# Side-chain replacements in a nanobody against a bacterial peroxiredoxin

The target was a bacterial thioredoxin-dependent peroxiredoxin: MAKTTSGKKNTPTKSAAKAATGLIDQGKTAPAFTLLDQARKNRSLKDLRGKWVVLYFYPRDDTSGCTKEACQFRDVMSTLKTSKAVVLGVSPDDEASHTRFREKYDLPFDLLADTDKKVCTKFGVWQHKSMYGRKYMGVVRTTYLIDPKGKVARRWDKVKVPGHEHEVLDAIRELR

The starting nanobody (VHH), numbered sequentially like the target, was: EVQLVESGGGLVQAGGSLRLSCVASGITFGDNPLAWYRQPPGNERDWVATIKGGKTEYADSVKGRFTVSRDNAKNTLYLQMNSLEPEDTATYYCWDYDYEIWGQGTLVTVSS

Co-folded model of the target and the binder:
Amino acid sequence: MAKTTSGKKNTPTKSAAKAATGLIDQGKTAPAFTLLDQARKNRSLKDLRGKWVVLYFYPRDDTSGCTKEACQFRDVMSTLKTSKAVVLGVSPDDEASHTRFREKYDLPFDLLADTDKKVCTKFGVWQHKSMYGRKYMGVVRTTYLIDPKGKVARRWDKVKVPGHEHEVLDAIRELR
Amino acid sequence: EVQLVESGGGLVQAGGSLRLSCVASGITFGDNPLAWYRQPPGNERDWVATIKGGKTEYADSVKGRFTVSRDNAKNTLYLQMNSLEPEDTATYYCWDYDYEIWGQGTLVTVSS
């Protein structure tokens, strides 16, 4: 057990939660960025004003949870388009990996290559993680719903993948 | 889908040796930090060894007996285990820190 038994099962100091203070709060303007997509074309949030943006961050292409999440968004893409929403997936994978991932699963949205983790860091999703007492850095699965004015309308932290696409659709319906 | 597959486990007498392999499919290991972990019967998974950028690091309990290495041409991570003791009995797992994936494990049983 990473924690000792001495009283530590009560509310710990939430040191991990305090580290997550780098996440962008609802109501704030989403940080600006420009990243290459799978086709090496520059994409930025400023070009998407007037549309809802589902900006989701995931750890790595072509892994079980990340594939399920992407396919869930793919499967509701017609409903998202009807709501004037664009989906952008962001991970540290490069453009070639994103191209293969998109082709393998017929994903109809752009994947953005954050190979130096600067955008993940700007959005607060590049965090310390722990596994069996060994610490490492990684992307925490997070979705930002950005409104047509570029503000964060909703945020989902530590996303549980089953059903998440419907949570996003419901939020868009509620907030528009 | 990305997979890691461990092999080379089995039954060995104390003092013996085994070499474990972990082969990746769907990715190239490249420079990814890789590790071996083990789960003794009835216990949590414990770290055994890490290899990153040609540097290796070992748990105290296995230093001098175990050697981790990689062969990028074969997309394979190895664990050479010498002077095995009954306490080394465990299921051994391969881990890729960049992809955050486990293999299915390979069982090592060390008899006295």
């Amino acid at each position: 057990m990473a924690k000792t038994t001495s009283g530590k099962k009560n509310t710990p100091t939430k040191s991990a939660a305090k580290a997550a203070t780098g996440l962008i709060d609802q109501g704030k303007t989403a940080p600006a960025f420009t990243l290459l997509d799978q086709a090496r074309k520059n994409r930025s949030l400023k070009d998407l004003r007037g549309k809802w943006v589902v900006l989701y961050f995931y750890p790595r292409d072509d892994t079980s949870g990340c594939t399920k999440e992407a396919c869930q968004f793919r499967d509701v893409m017609s409903t998202l388009k009807t709501s004037k929403a664009v989906v952008l997936g962001v991970s540290p994978d490069d453009e070639a990996s994103h191209t293969r991932f998109r082709e393998k699963y017929d994903l109809p949205f752009d994947l953005l290559a954050d190979t130096d983790k600067k955008v993940c860091t700007k959005f607060g999703v590049w965090q310390h993680k722990s596994m069996y007492g060994r610490k490492y850095m990684g992307v925490v699965r997070t979705t930002y719903l950005i409104d047509p004015k570029g503000k964060v309308a909703r945020r989902w932290d530590k996303v549980k993948v089953p059903g998440h696409e419907h949570e996003v659709l419901d939020a868009i319906r509620e907030l528009r | 889908e990305v997979q890691l597959v461990e092999s080379g486990g089995g039954l060995v007498q104390a003092g013996g040796s085994l070499r474990l392999s972990c082969v990746a499919s769907g990715i190239t290991f490249g420079d990814n930090p890789l590790a071996w972990y083990r789960q003794p019967p009835g216990n949590e998974r414990d770290w055994v060894a890490t290899i990153k950028g040609g540097k290796t690091e070992y748990a105290d309990s296995v230093k001098g007996r175990f050697t981790v290495s990689r062969d990028n041409a074969k997309n394979t991570l190895y664990l050479q285990m010498n002077s095995l003791e009954p306490e080394d009995t465990a299921t051994y797992y391969c881990w890729d820190y960049d992809y955050e994936i486990w293999g299915q494990g390979t069982l090592v049983t060390v008899s006295s």

All structures and binding effects here are model predictions, and experiments might show something different.

## 1. E100->W

For the E100->W variant, the predicted binding affinity declined. The replacement put a bulky aromatic ring in place of an acid in the binder's CDR3. Neither version could be placed reliably on the target, so no particular contact explained the drop, and the starting design remained the current lead.

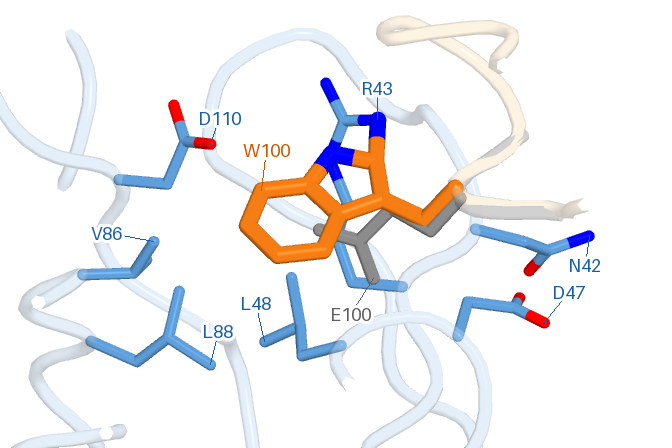
E100->W near target R43, D47 and L48, with the old binder laid onto the new pose, the old side chain gray, the new one orange and target residues blue. The close-ups each come from a single predicted structure, whose polar contacts are dashed; some don't hold up in repeat predictions, and the text doesn't count them.

## 2. T50->Q

By the model's reckoning, the T50->Q variant was a stronger binder than the current lead. The complex now had a defined pose, in which Q50 of CDR2 just grazed R134 on a target strand. Glutamine reaches farther than threonine and can accept a hydrogen bond from arginine, though so faint a contact was an incomplete explanation. Q50 was carried forward.

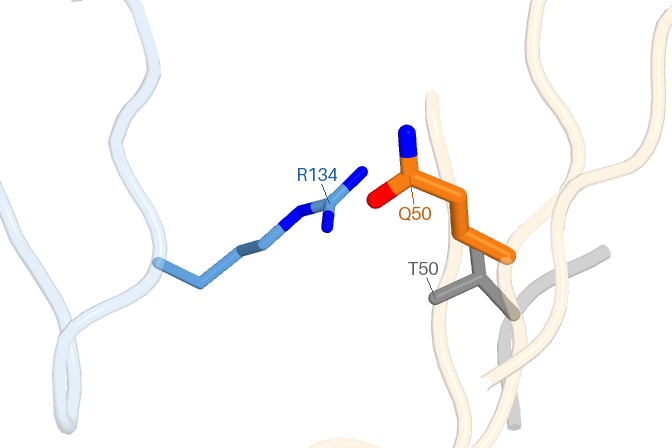
T50->Q shown with target R134.

## 3. Y99->P

Carrying Y99->P, the binder was severely impaired in predicted binding relative to the current lead. Y99 in CDR3 had rested against the target's loop residues R60 and T63 and hydrogen-bonded to its D93. With proline, the model no longer settled on a pose. Removing the aromatic side chain and constraining the backbone could both have contributed.

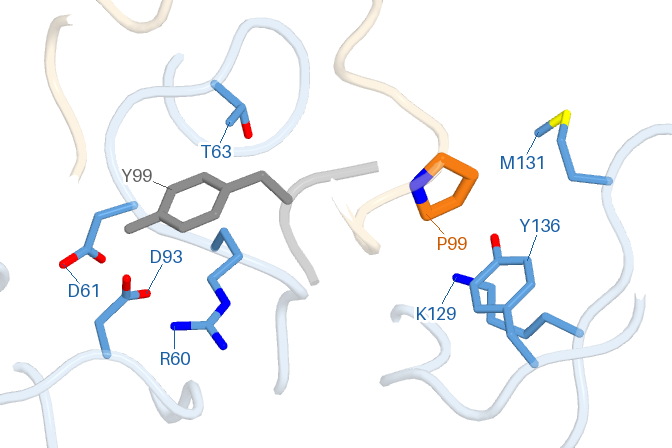
Y99->P laid onto the earlier design's pose, with target residues including R60, T63 and D93.

## 4. Y99->L

The Y99->L variant was predicted to bind more weakly than the current lead. Leucine still lay against target R60, but the contact with T63 and the hydrogen bond to D93 were gone. A branched hydrophobic side chain apparently replaced only part of what the longer, flatter tyrosine offered.

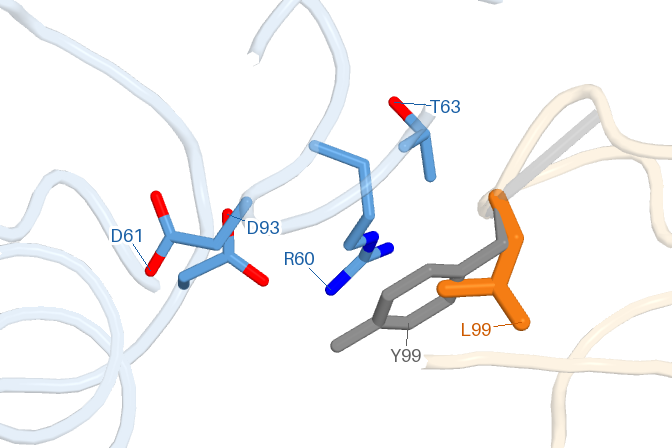
Y99->L beside target R60, D61, T63 and D93.

## 5. E100->Y

For the E100->Y variant, the computed verdict was a greatly impaired binder. In the current lead, E100 formed a salt bridge with target K129 and both hydrogen-bonded to and leaned on target Y136. Tyrosine left the complex without a dependable pose. It can form hydrogen bonds, but it lacks the negative charge that probably made glutamate suit the lysine.

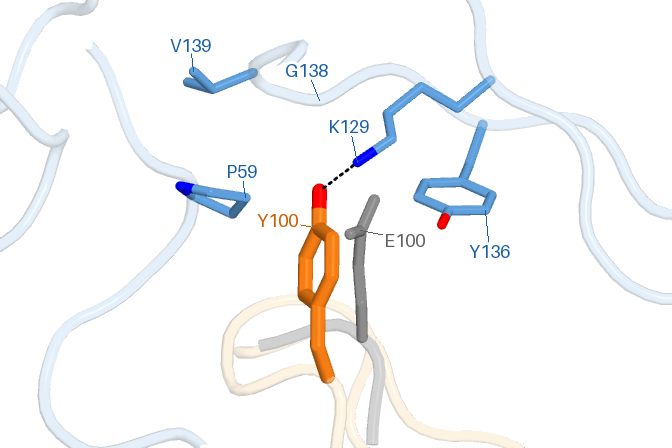
E100->Y with target residues including K129 and Y136.

## 6. K52->F

With K52->F, predicted recognition of the target deteriorated sharply. K52 in CDR2 had no persistent contact with the target, yet the phenylalanine variant could not be docked with any certainty. The contacts did not explain this, although an indirect effect on the shape of CDR2 was possible.

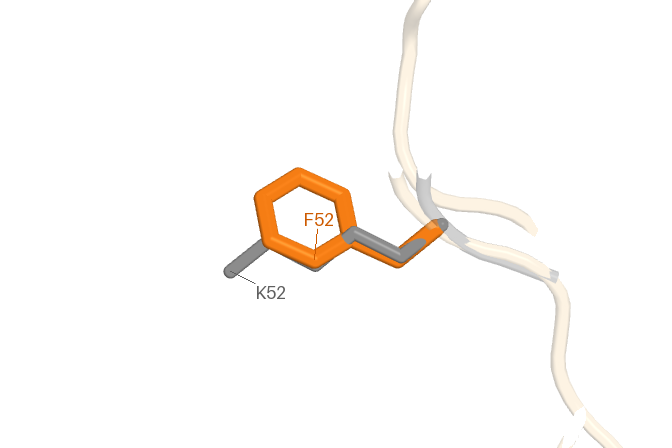
K52->F laid onto the earlier design's pose, with no target residue close enough to draw.

## 7. G30->S

For the G30->S variant, the modelled affinity improved. Neither glycine nor serine at this CDR1 position held a lasting contact with the target, so the gain had no direct explanation at the interface. Serine allows fewer backbone conformations and may have steadied the loop. S30 joined Q50 in the current lead.

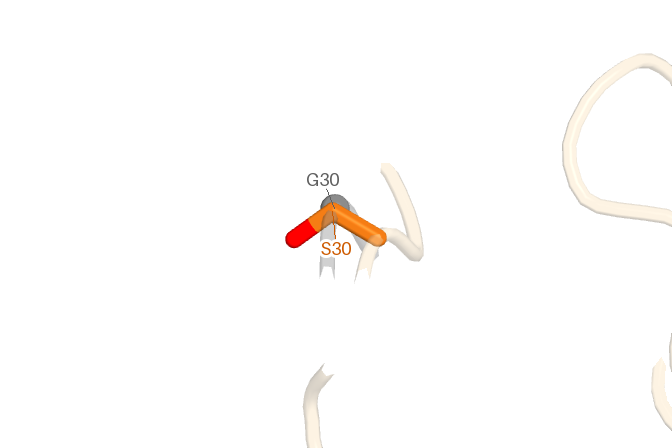
G30->S, with no target residue near enough to be shown.

## 8. Y99->H

The model judged the Y99->H variant a weaker binder than the current lead. In this lead, Y99 lay against target R60 and T63, and the earlier hydrogen bond to D93 was no longer evident. Histidine touched the same residues, so the contacts alone did not account for the decline. Its smaller, more polar ring may have covered them less well.

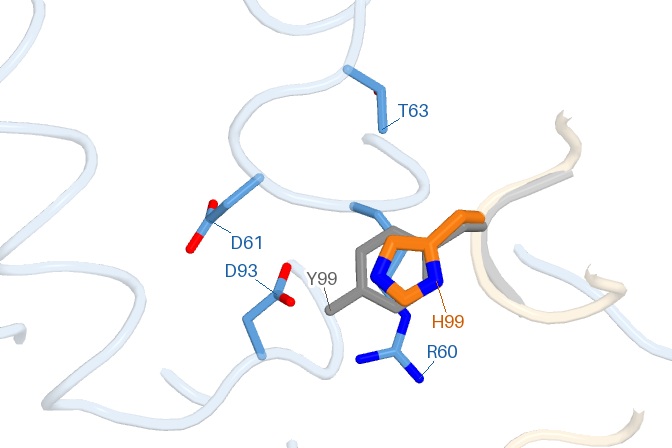
Y99->H alongside target R60, D61, T63 and D93.

## 9. Y99->T

Carrying Y99->T, the binder was expected to be far poorer at binding than the current lead. Threonine kept the contact with target R60 but no longer reached T63. The binder's neighboring D98 also stopped packing against R60, suggesting that a short side chain at 99 loosened more of CDR3 than just its own position.

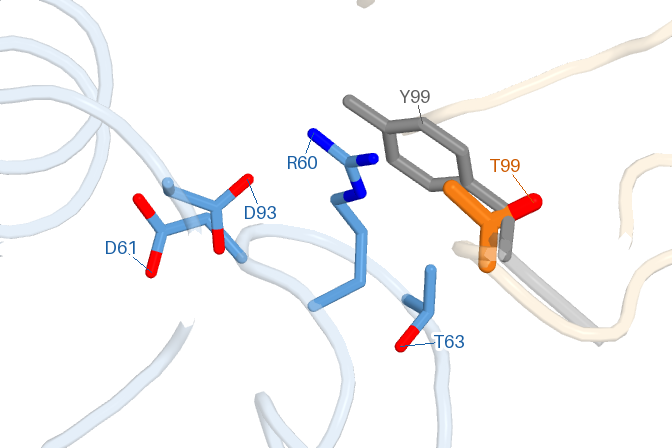
Y99->T with target R60, D61, T63 and D93.

## 10. K52->F

Evaluated again, now with S30 present, K52->F gave a binder predicted to bind much more weakly than the current lead. As before, the lysine had no regular partner on the target, and phenylalanine left the pose uncertain. The penalty thus appeared in both backgrounds, still without a lost contact to explain it.

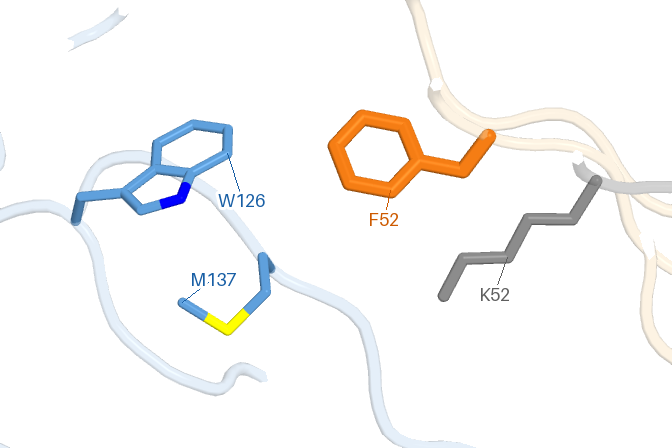
K52->F shown with target W126 and M137.

## 11. Y97->F

The model's verdict on the Y97->F variant was an improved binder. Y97 in CDR3 had sat against target Y136. Phenylalanine kept that contact and also met target R134, while the binder's Q50 gained a hydrogen bond to the same arginine. Dropping the hydroxyl may have let the ring fit closer to this strand and positioned R134 better for Q50. F97 was carried forward.

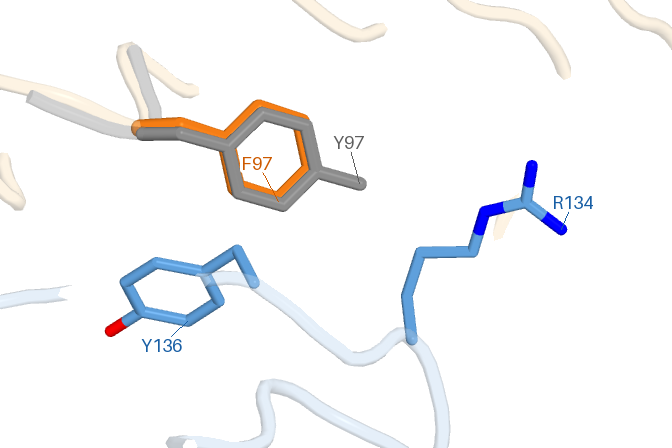
Y97->F next to target R134 and Y136.

## 12. E100->G

Once E100->G was made, computed recognition of the target fell steeply. Glycine removed the side chain that had paired with target K129 and engaged Y136, and no trustworthy pose remained. Since tryptophan and tyrosine had also done worse here, excess bulk could not be the whole story. The missing carboxylate was the likeliest common cause.

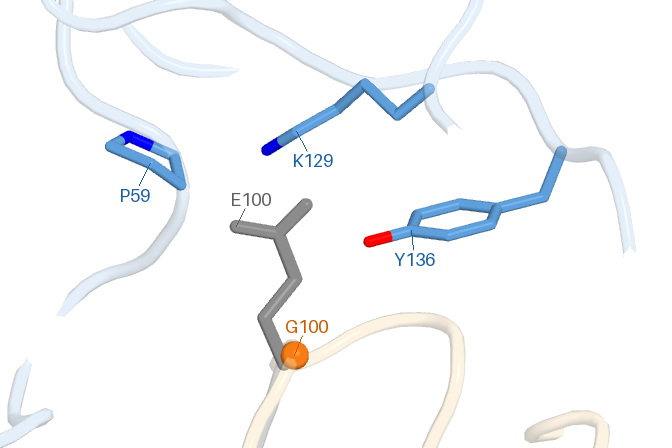
E100->G with target P59, K129 and Y136.

## 13. Y99->S

For the Y99->S variant, the predicted affinity dropped a long way. Like threonine, serine touched target R60 but lost T63. A hydroxyl on a short side chain was apparently no substitute for the ring. Across this position, leucine and histidine cost less than serine, threonine or proline, consistent with a need for size and packing surface.

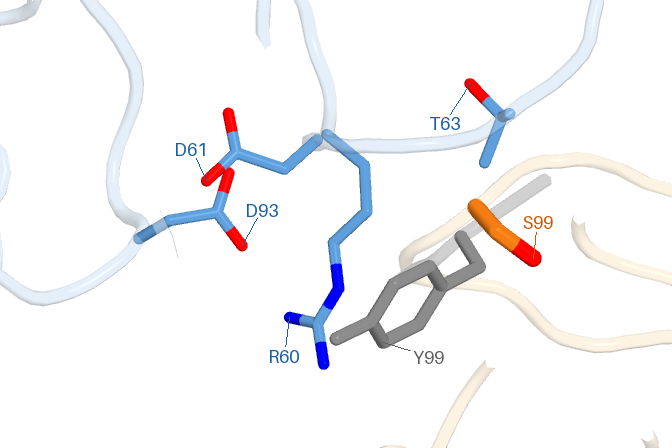
Y99->S near target R60, D61, T63 and D93.

## 14. D98->S

By the model's estimate, the D98->S variant was about as good a binder as the current lead. D98 in CDR3 had nestled against target R60 and formed a salt bridge with it, whereas serine made a hydrogen bond to that arginine. A neutral polar partner seemed sufficient here. With no clear gain, D98 stayed.

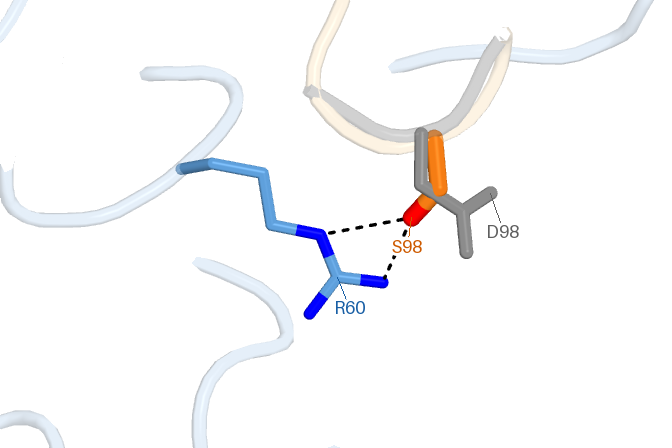
D98->S beside target R60.

## 15. E57->K

Carrying E57->K, the binder was impaired in modelled binding compared with the current lead. E57 in CDR2 had formed a salt bridge with target R134, and lysine put a positive charge near that arginine instead. Exchanging attraction for repulsion was the probable cause, though the variant could not separate the lost bridge from the added charge.

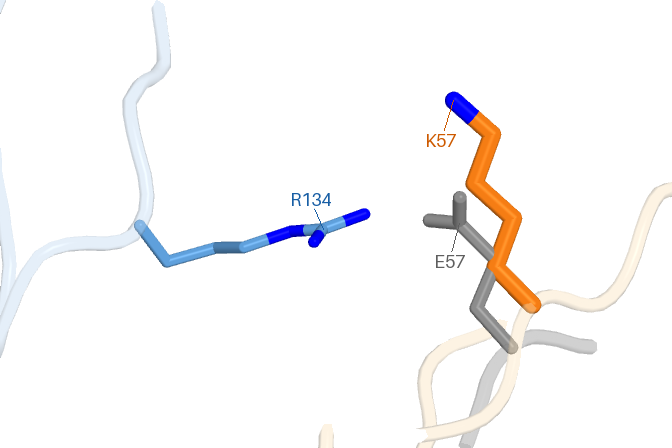
E57->K shown with target R134.

## 16. Q50->E

The Q50->E variant was predicted to bind about as strongly as the current lead. The hydrogen bond from Q50 to target R134 became a salt bridge, with little change in side-chain size. R134 already paired with the binder's E57, so another acid may have added too little to offset the cost of shedding its water. Q50 was retained.

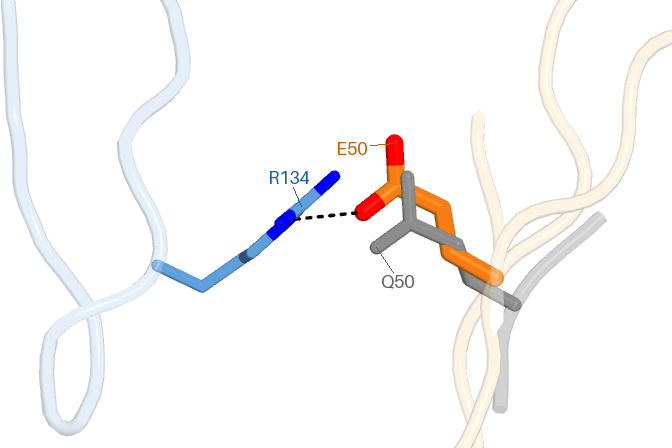
Q50->E next to target R134.

## The final design and the target's preferences

The best design overall carried G30->S/T50->Q/Y97->F. It had a confidently modelled interface and was predicted to bind far better than the starting nanobody.

Its sequence was: EVQLVESGGGLVQAGGSLRLSCVASGITFSDNPLAWYRQPPGNERDWVAQIKGGKTEYADSVKGRFTVSRDNAKNTLYLQMNSLEPEDTATYYCWDFDYEIWGQGTLVTVSS

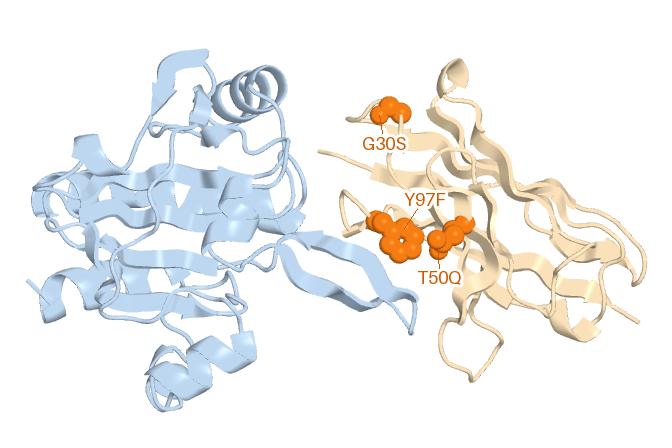
The whole final complex, with the target pale blue, the binder pale orange and the side chains that differ from the start as orange spheres.

Several contacts came from binder positions that were never varied, so their preferences remained untested. Framework Y37 and W102 lay against target M131 and Y132, with Y37 also hydrogen-bonding to the M131 backbone. The binder's W95 met M131, R45 met Y132, and W47 met R134. At the target's loop, binder V2 and I101 touched T63, and V2 also packed against D62 and formed a backbone hydrogen bond with it.

In CDR3, the predictions favored glutamate at 100, facing target K129 and Y136, and tyrosine at 99, spanning target R60 and T63. They preferred phenylalanine to tyrosine at 97, against target R134 and Y136. Position 98 accepted either aspartate or serine as a polar partner for target R60.

In CDR2, the predictions favored surrounding target R134 with an acid at 57 and either glutamine or glutamate at 50. Neither of the salt bridges at 50 and 98 clearly outdid a neutral hydrogen bond. Away from direct contact, serine was preferred to glycine at 30 in CDR1.

The changes to avoid, as far as the predictions went, were removing the acid at 100, shrinking the ring at 99, placing a positive charge at 57, and introducing phenylalanine at 52.